# An antibody Fv against the small ubiquitin-related modifier

The surface this antibody covers on the small ubiquitin-related modifier (SUMO) is a stretch of β-sheet and the loops beside it. The strands present mostly small or nonpolar side chains, along with a lysine, while the loops carry several acidic residues. The structures and binding outcomes described here all come from computation, and none has been measured.

Target sequence: MAEEKPKEGVKTENDHINLKVAGQDGSVVQFKINRHTPLSKLMKAYCERQGLSMRQIRFRFDGQPINETDTPAQLATEDDDTIVVFQQQT

Starting Fv: VH: QVQLVQSGAEVKKPGASVKVSCKGSGYTFTNYYMHWVRQAPGQRLEWIGEIFPLISDPKYNQKFKGRVTLTVDISASTAYMELSSLRSEDTAVYYCARGRSGYDRPLGFGIWGQGTLVTVSS VL: DVVMTQSPLSLPVTPGEPASISCRSSQSLLDSRGRNSLNWYLQKPGQSPQLLIYGASNRASGVPDRFSGSGSGTDFTLKISRVEAEDVGVYYCMQHLRKSATFGQGTKVEIK

Co-folded model of the target and the binder:
């Protein structure tokens, strides 16, 4: 389950990692997520937190779209990696 | 044209610090990771670190952690690498290079600065 | 850390002949989407490195088609189908996986 992490230095336990979600304005929201949890849960939590629709924004890691079932382990993300977000409305 | 233009050569004494600048032009500066790579005379290329300018988020080669600081000035489209406590073995050509995008597919380090020679001698 | 090993380290060539450079990584560079985080660079004498190949097999813009890259996982090859005099310099493979980058030792290609 994705969880927002408001402060630095909290020890990561077992299979969890911390990921940053960066908006185009330079804003950052941090999440703590199990490495085997689908990133769609993080994306949904971000949208809920920001008052955004999943249809209005896109998530990318290393320049690549994040697939709904991708997990941190599958993308080989490491602690403090950054996911970028941009708005796209069609 | 996409360009990276670096500051000029520097001569330093051991124990000093050096700060090399790298100005990017012809592209959206915040969209791409900036990398720093050095090459001592006759040696292989050595990666120093990267920074994501959008959020000023540096990552360092562990070899240099504690002595190197990577920063950006977004309004000037300029990245900086500062290396402290210089030693003679830090004599090298220092390059900046534009790396992967946060928004587009990874393309390797396709654009390099011209290099900045830093000489450390007593 | 990921260790990148090139062979040979010195490669004297005759113009018009093929050349081949091997690069091996200490761990797989293949991601779950079938991409390899492996690049090839050429550093001509007195110049900055220039990108030749990205993603193991994709030629960068402006790179002649005599250059090709292949391989996956841990073993990679750069080939020059017919070496030209302007191809002299040091060739580096580089991995860029997991927020780090590591270069191979370099392969010096020179006219014999």
């Amino acid at each position: 389950m994705a969880e927002e992490k408001p402060k630095e230095g909290v020890k990561t336990e077992n299979d969890h990692i911390n990921l940053k979600v960066a908006g185009q304005d330079g804003s950052v929201v941090q999440f703590k997520i199990n490495r085997h949890t689908p990133l769609s849960k993080l994306m949904k939590a971000y949208c809920e937190r920001q008052g955004l629709s999943m249809r209005q924004i896109r998530f990318r890691f290393d320049g690549q779209p994040i697939n709904e079932t991708d997990t941190p382990a599958q993308l080989a993300t490491e602690d403090d990696d950054t996911i970028v977000v941009f708005q796209q409305q069609t | 044209q996409v360009q990276l233009v670096q500051s000029g050569a520097e001569v330093k004494k051991p124990g000093a610090s050096v700060k090399v600048s790298c100005k990017g032009s012809g592209y959206t500066f915040t969209n791409y990771y900036m990398h720093w790579v050095r090459q001592a005379p006759g040696q292989r290329l050595e990666w120093i670190g990267e920074i994501f300018p959008l959020i000023s988020d540096p990552k360092y080669n562990q070899k240099f952690k504690g002595r190197v600081t990577l920063t950006v000035d977004i309004s000037a489209s300029t990245a900086y690498m500062e290396l402290s406590s210089l030693r003679s073995e830090d004599t090298a050509v220092y390059y900046c290079a534009r790396g992967r995008s946060g928004y587009d597919r990874p393309l390797g380090f396709g654009i390099w600065g011209q290099g900045t020679l830093v000489t450390v001698s007593s | 850390d990921v260790v990148m090993t090139q062979s040979p380290l010195s490669l004297p060539v005759t113009p018009g002949e093929p050349a081949s450079i091997s690069c091996r990584s200490s761990q797989s560079l293949l991601d779950s989407r079938g991409r390899n985080s492996l690049n090839w660079y050429l550093q001509k004498p007195g110049q900055s490195p220039q990108l030749l190949i990205y993603g193991a097999s994709n030629r960068a813009s402006g790179v002649p088609d005599r250059f090709s890259g292949s391989g996956s996982g841990t073993d990679f090859t750069l080939k020059i189908s017919r070496v030209e005099a302007e191809d002299v310099g040091v060739y580096y493979c580089m991995q860029h996986l997991r927020k780090s980058a590591t270069f191979g030792q370099g392969t010096k290609v020179e006219i014999k």

Numbering runs sequentially along each chain, without an antibody numbering scheme, and antibody residues are marked heavy or light. At the start, CDR-H2 lies on the target's strands, CDR-H3 spans the sheet and the loop around target Asp62, and CDR-L1 and CDR-L3 meet mainly loops. Each mutant is compared with its parent, the best design up to that point.

## The heavy chain on the sheet and adjoining loop

Under heavy Gly102Glu, predicted binding to the target is essentially unaffected. The glycine only grazes target Arg60, Gly63 and Val84, whereas the glutamate packs against Val84 and hydrogen bonds to the backbone of Asp62 and Gly63. Meanwhile, heavy Tyr103 loses its backbone hydrogen bond to target Arg60, and light Lys99 its bond to the backbone of target Asp79. The gains and losses may simply cancel, and the parent stays.

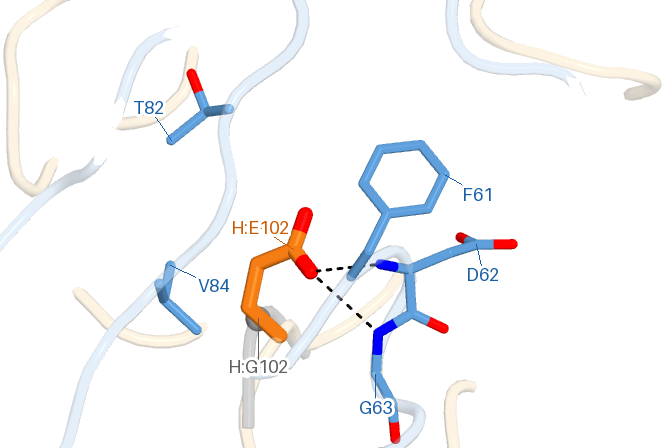
Heavy Gly102Glu near target Asp62, Gly63 and Val84, with the old residue in gray, the new one in orange and the target's residues in blue. In every panel, a dashed line is a polar contact in that particular model; the text goes by what most predictions agree on, which may be fewer bonds.

With the parent as the baseline, heavy Ile55Met sharply lowers predicted affinity. The isoleucine sits on a patch of sheet formed by target Ala22, Gly26, Val28 and Thr82. The mutant cannot be placed reliably on the target, so there are no new contacts to read. Since methionine is also nonpolar, I suspect the patch needs the compact, branched shape of isoleucine.

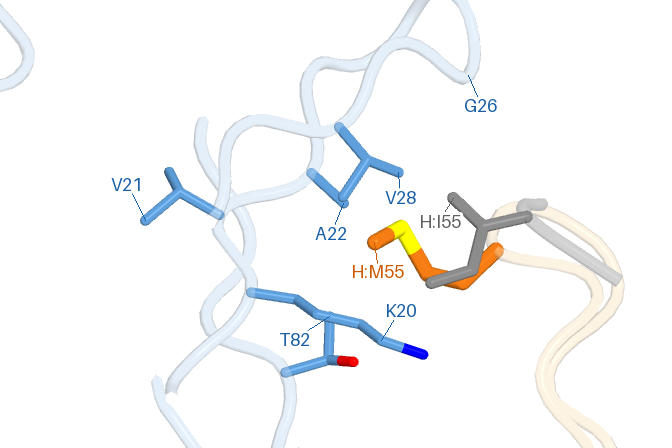
Heavy Ile55Met, with the mutant laid onto the parent's pose, beside target Ala22, Gly26, Val28 and Thr82.

After heavy Leu54Asn, binding is reduced, at least in prediction. The leucine rests against target Gly26, where the lack of a side chain exposes the backbone. Asparagine instead hydrogen bonds to the backbone of target Gly23, and heavy Pro106 picks up packing on target Gly63. An amide must give up water to make such a bond, which may leave too little gain to replace the nonpolar contact.

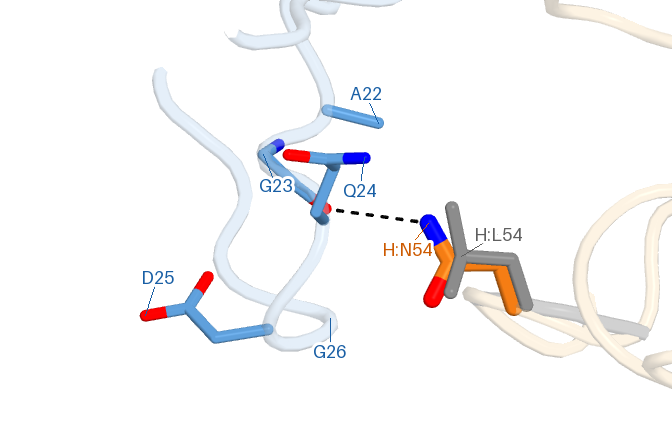
Heavy Leu54Asn beside the target segment from Ala22 to Gly26.

Under heavy Tyr103Ile, the interface is expected to become weaker. The tyrosine lies across target Gln24, Val84 and Phe86, and its backbone hydrogen bonds to target Arg60. Isoleucine packs only against target Gly63 and Val84, and the salt bridge from heavy Arg100 to target Asp62 also goes. The shorter side chain probably cannot cover the breadth of sheet that the ring does.

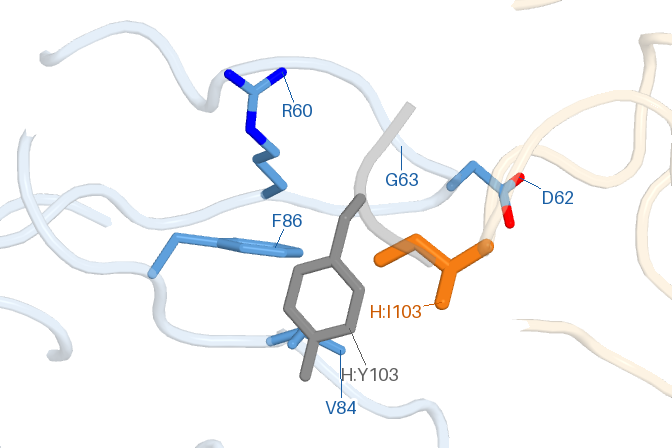
Heavy Tyr103Ile, with the parent laid onto the mutant's pose, among target Arg60, Gly63, Val84 and Phe86.

Under heavy Ile55Thr, modelled binding is far worse. No trustworthy arrangement of the complex emerges, so I can only reason from the parent. Threonine keeps the β-branch, but it is smaller and would bring a hydroxyl to target Ala22 and Val28. Taken with the methionine result, this suggests that the site wants both the shape and the nonpolar surface of isoleucine.

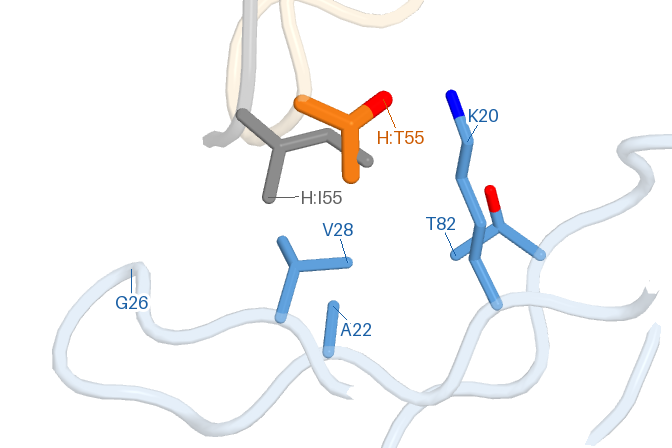
Heavy Ile55Thr with target Lys20, Ala22, Gly26, Val28 and Thr82.

Relative to the parent, heavy Pro106Leu keeps predicted affinity near baseline. Proline makes glancing contact with target Asp62 and Gln64, while leucine packs against Asp62, as heavy Asp104 now does too. Target Gln24 gains packing from heavy Leu54 and a hydrogen bond from heavy Tyr103. Against that, heavy Arg100 loses its salt bridge and heavy Tyr103 its bond to target Arg60. It looks like an even trade, and the change is not kept.

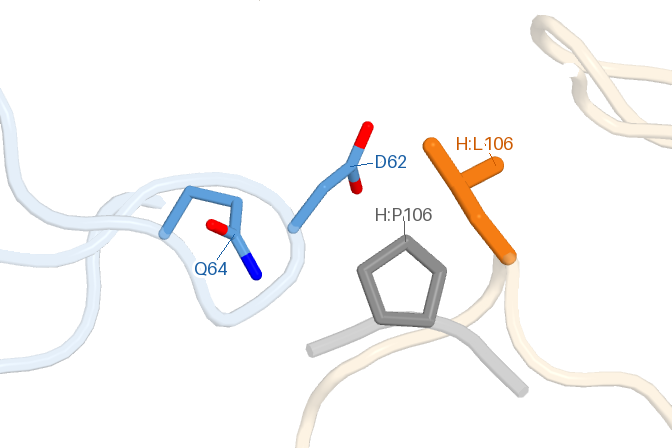
Heavy Pro106Leu next to target Asp62 and Gln64.

After heavy Ile55Gln + heavy Tyr103Phe, computed binding is greatly reduced. The model settles on no dependable pose to compare with the parent's packing on the sheet. Glutamine would put a polar group on the patch around target Val28, and phenylalanine keeps the tyrosine's ring without its hydroxyl. The other heavy Ile55 mutants make glutamine the likelier cause, but this pair does not separate the effects.

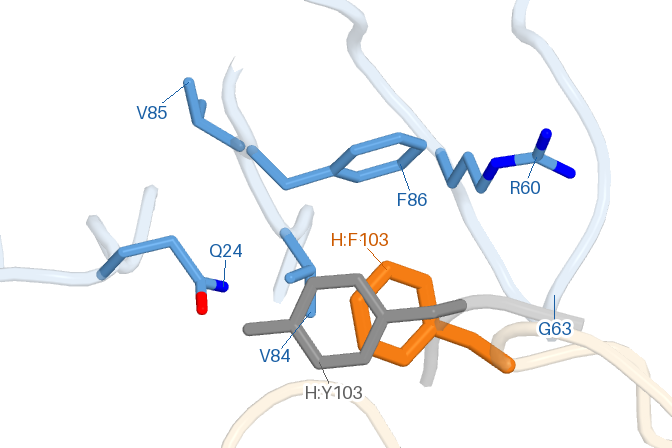
The heavy Tyr103Phe change with target Gln24, Arg60, Gly63, Val84 and Phe86.

## CDR-L1 and CDR-H3 around target Phe61 and Asp62

Under light Arg33Phe, the interface is predicted to become stronger, and this mutant becomes the parent. The arginine makes a salt bridge with target Asp70 and a hydrogen bond to the backbone of target Pro65. Phenylalanine gives these up to lie against target Phe61, Gln64 and Leu75. Nearby, light Ser32 gains packing and a backbone hydrogen bond at target Leu75, and light Arg35 bonds to the backbone of target Asp62, although heavy Phe52 slips off target Thr82. Burying this largely nonpolar patch is plausibly worth more than polar contacts that compete with water.

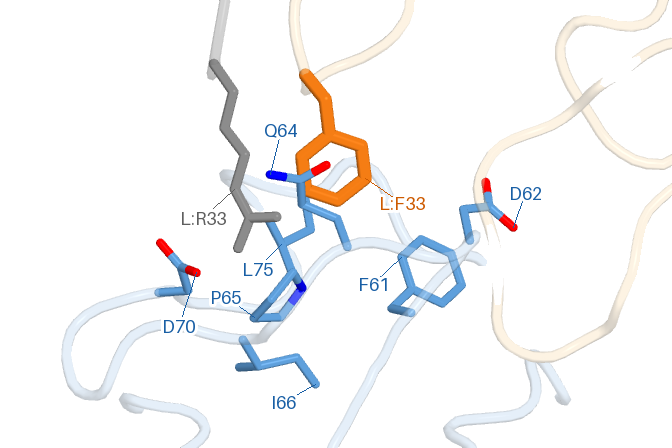
Light Arg33Phe among target Phe61, Gln64, Pro65, Asp70 and Leu75.

Under heavy Pro106Ile, predicted binding is better, and the change is carried forward. Both residues merely brush target Asp62, so the local contacts do not explain it. Elsewhere, heavy Phe52 regains target Thr82, and heavy Leu54 and Tyr103 engage target Gln24. Heavy Tyr103 loses its bond to target Arg60, and the salt bridges from heavy Arg100 to target Asp62 and light Lys99 to target Asp81 disappear. Isoleucine may help the heavy chain settle on the sheet. Leucine produced some of the same shifts without benefit, however, so the β-branch or the different parent may matter.

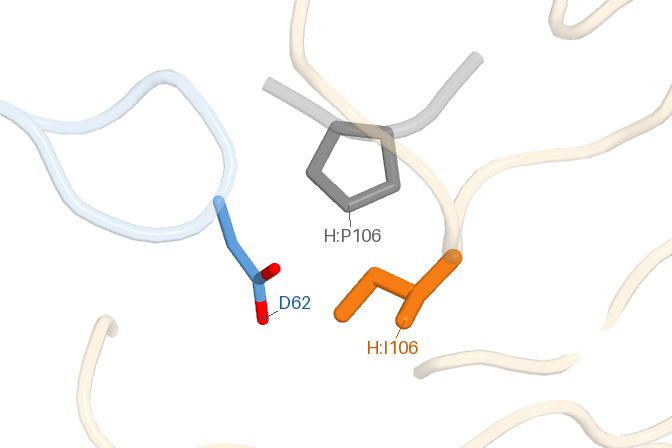
Heavy Pro106Ile beside target Asp62, with the parent laid onto the mutant's pose.

## The polar rim of the site

Against this new parent, heavy Asp57Thr lowers predicted affinity. The aspartate forms a salt bridge with target Lys20 and a hydrogen bond to target Thr82. Threonine still touches and hydrogen bonds to that lysine, but cannot balance its charge. Heavy Lys59 exchanges its close approach to target Lys20 for a salt bridge with target Asp81, which apparently does not make up for the lost pairing.

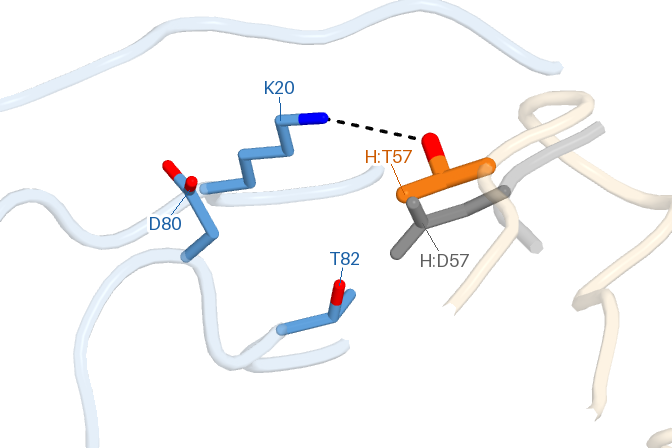
Heavy Asp57Thr with target Lys20, Asp80 and Thr82.

After light Arg98Met, the prediction is for reduced binding. The arginine lies along target Glu78 and hydrogen bonds to the backbone of target Ala76, while methionine finds no lasting contact. A long side chain alone seems insufficient beside this acidic loop, which probably favors a positive charge and hydrogen bond donors.

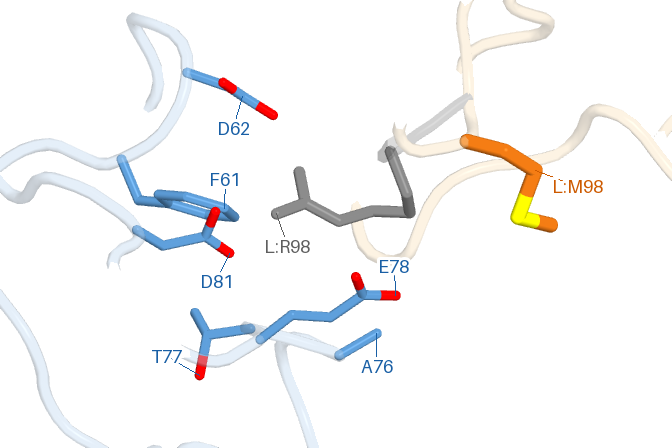
Light Arg98Met near target Ala76, Thr77, Glu78 and Asp81.

Under light Arg35His, the modelled interface becomes much weaker. Arginine runs along target Gln64 to bond with the backbone of target Asp62, whereas histidine scarcely reaches Gln64. Heavy Leu54 also loses target Gln24, heavy Ile55 loses target Gly26, and heavy Tyr103 loses its main-chain hydrogen bond with target Gly63. New salt bridges from heavy Arg100 and light Lys99, and a restored bond to target Arg60, do not compensate. I infer that the arginine's reach helps position both chains.

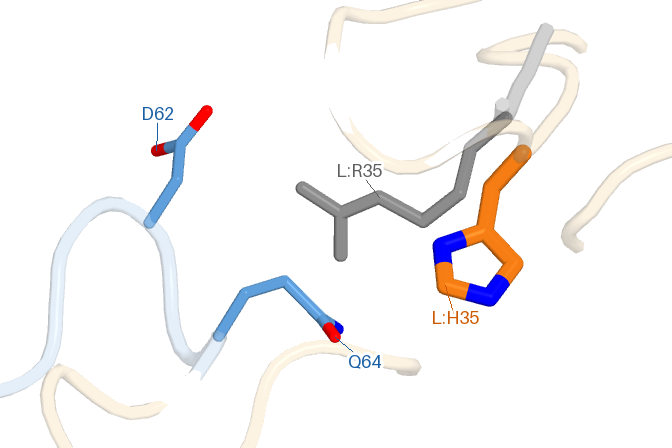
Light Arg35His beside target Asp62 and Gln64.

Under light Asn36Gln, computed binding is about the same. Neither amide makes a persistent contact with the target, so the extra methylene presumably has little to act on. The parent keeps its asparagine.

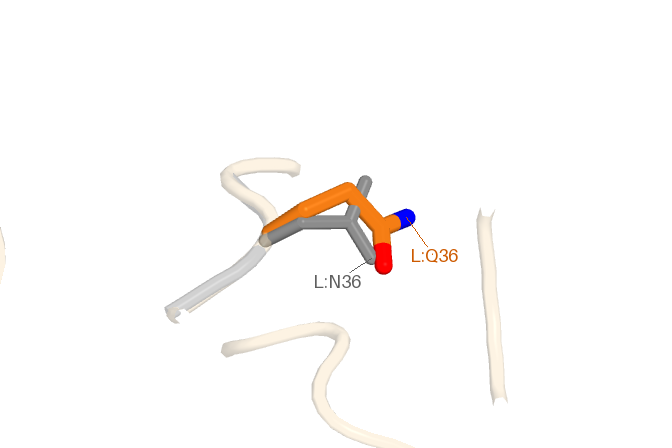
Light Asn36Gln, with no target residue close enough to be drawn.

With the parent as the baseline, heavy Leu107Ser + light Ser32Ala raises predicted affinity, and both changes are kept. Heavy residue 107 has no stable target contact in either form. Light Ala32 retains the serine's packing against target Leu75 but loses the hydrogen bond to its backbone. In CDR-H3, heavy Tyr103 gains packing on target Gln24, and heavy Asp104 meets target Gly63 while approaching the like charge of target Asp62. Alanine may suit the nonpolar patch, or the new serine may let CDR-H3 settle differently, but neither change can be credited alone.

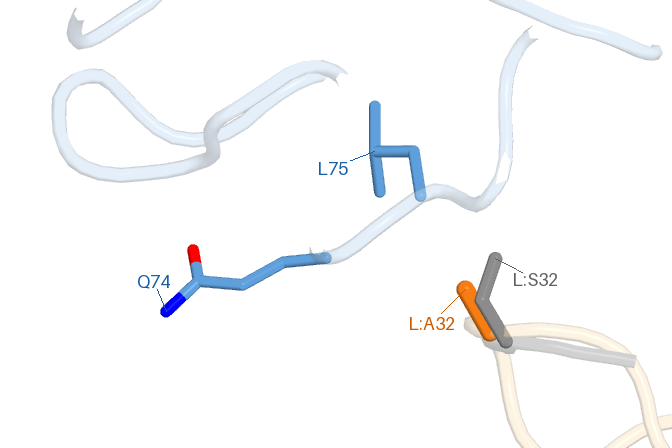
The light Ser32Ala change beside target Gln74 and Leu75.

## The heavy-chain loops at target Gly26, Thr82 and Asp62

After heavy Leu54Phe, binding is predicted to fall steeply. Leucine packs against target Gln24 and Gly26, and phenylalanine keeps both while adding target Gly23, so the contacts alone do not account for the loss. A rigid ring may fit poorly so close to the target's backbone. With asparagine also unfavorable, the position seems to prefer a moderately sized aliphatic side chain.

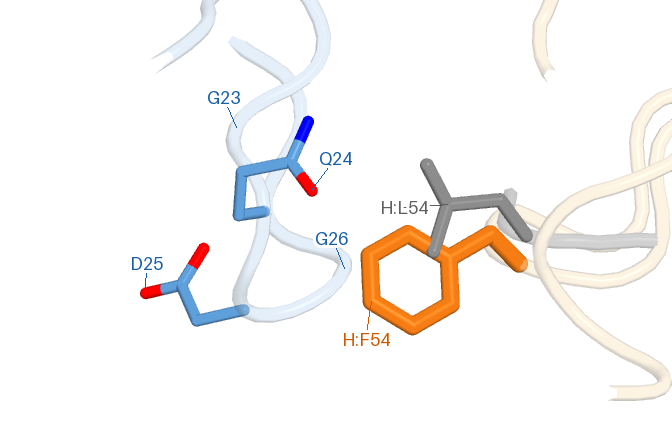
Heavy Leu54Phe beside target Gly23, Gln24, Asp25 and Gly26.

Under heavy Tyr33Glu, the interface is expected to become far weaker. The tyrosine only skims target Thr82, and glutamate holds no contact of its own. Around it, heavy Phe52 comes off target Thr82, heavy Lys59 off target Asp80 and heavy Tyr103 off target Val84, although heavy Arg100 regains its salt bridge. The ring probably supports the residues that touch the sheet, and an added negative charge may also be unwelcome near the acidic loops.

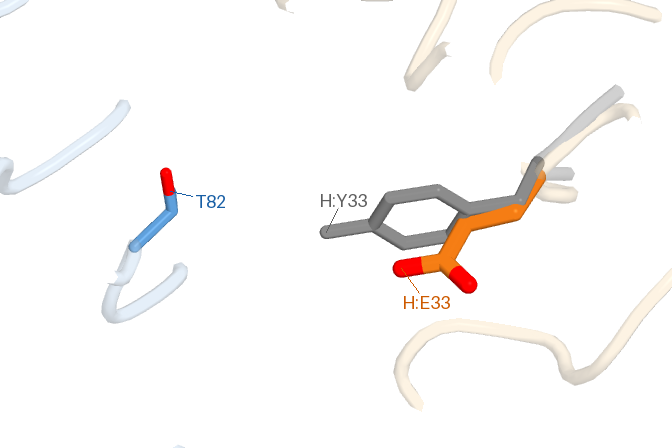
Heavy Tyr33Glu near target Thr82.

Compared with the parent, heavy Asp104Thr leaves predicted affinity about level. The aspartate packs against target Asp62 and Gly63 despite the like charge, and threonine replaces that repulsion with a hydrogen bond to the Asp62 backbone. Light Arg98 gains packing on target Phe61 and salt bridges with target Asp62 and Asp81, but heavy Arg105 loses its own bridge to Asp62. The charges seem to change partners without net benefit, and the parent stands.

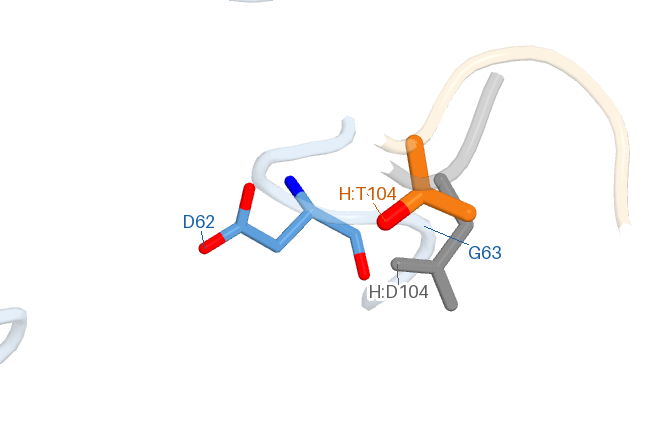
Heavy Asp104Thr beside target Asp62 and Gly63.

## The interface as a whole

The best design carries light Arg33Phe + heavy Pro106Ile + heavy Leu107Ser + light Ser32Ala. It is predicted to bind far better than the starting Fv, and its interface is modelled with confidence.

Final Fv: VH: QVQLVQSGAEVKKPGASVKVSCKGSGYTFTNYYMHWVRQAPGQRLEWIGEIFPLISDPKYNQKFKGRVTLTVDISASTAYMELSSLRSEDTAVYYCARGRSGYDRISGFGIWGQGTLVTVSS VL: DVVMTQSPLSLPVTPGEPASISCRSSQSLLDAFGRNSLNWYLQKPGQSPQLLIYGASNRASGVPDRFSGSGSGTDFTLKISRVEAEDVGVYYCMQHLRKSATFGQGTKVEIK

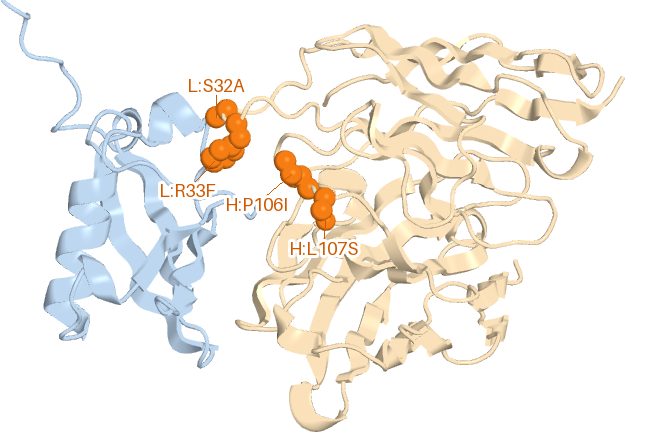
The whole final complex, with the target in pale blue, the antibody in pale orange and the side chains that differ from the start as orange spheres.

On the sheet, the predictions favor closely fitted nonpolar side chains: isoleucine at heavy 55 over target Ala22, Gly26 and Val28, leucine at heavy 54, and tyrosine at heavy 103 across target Gln24, Val84 and Phe86. Heavy Phe52 covers target Thr82 and Val84, with heavy Tyr33 as a likely support. At target Phe61 and Leu75, they favor phenylalanine over arginine at light 33. Isoleucine at heavy 106 also helps, perhaps indirectly, while heavy Ser107 and light Ala32 are supported only as a pair.

Around the rim, the predictions favor an acid at heavy 57 facing target Lys20, arginine at light 35 reaching the backbone of target Asp62, and arginine at light 98 beside target Glu78. They disfavor polar or differently shaped residues at heavy 54 and 55, removing the rings at heavy 33 and 103, and neutralizing those rim charges. An extra salt bridge is a poor guide by itself, since the one from heavy Arg100 is absent from the best design and returns in mutants predicted to bind much more weakly.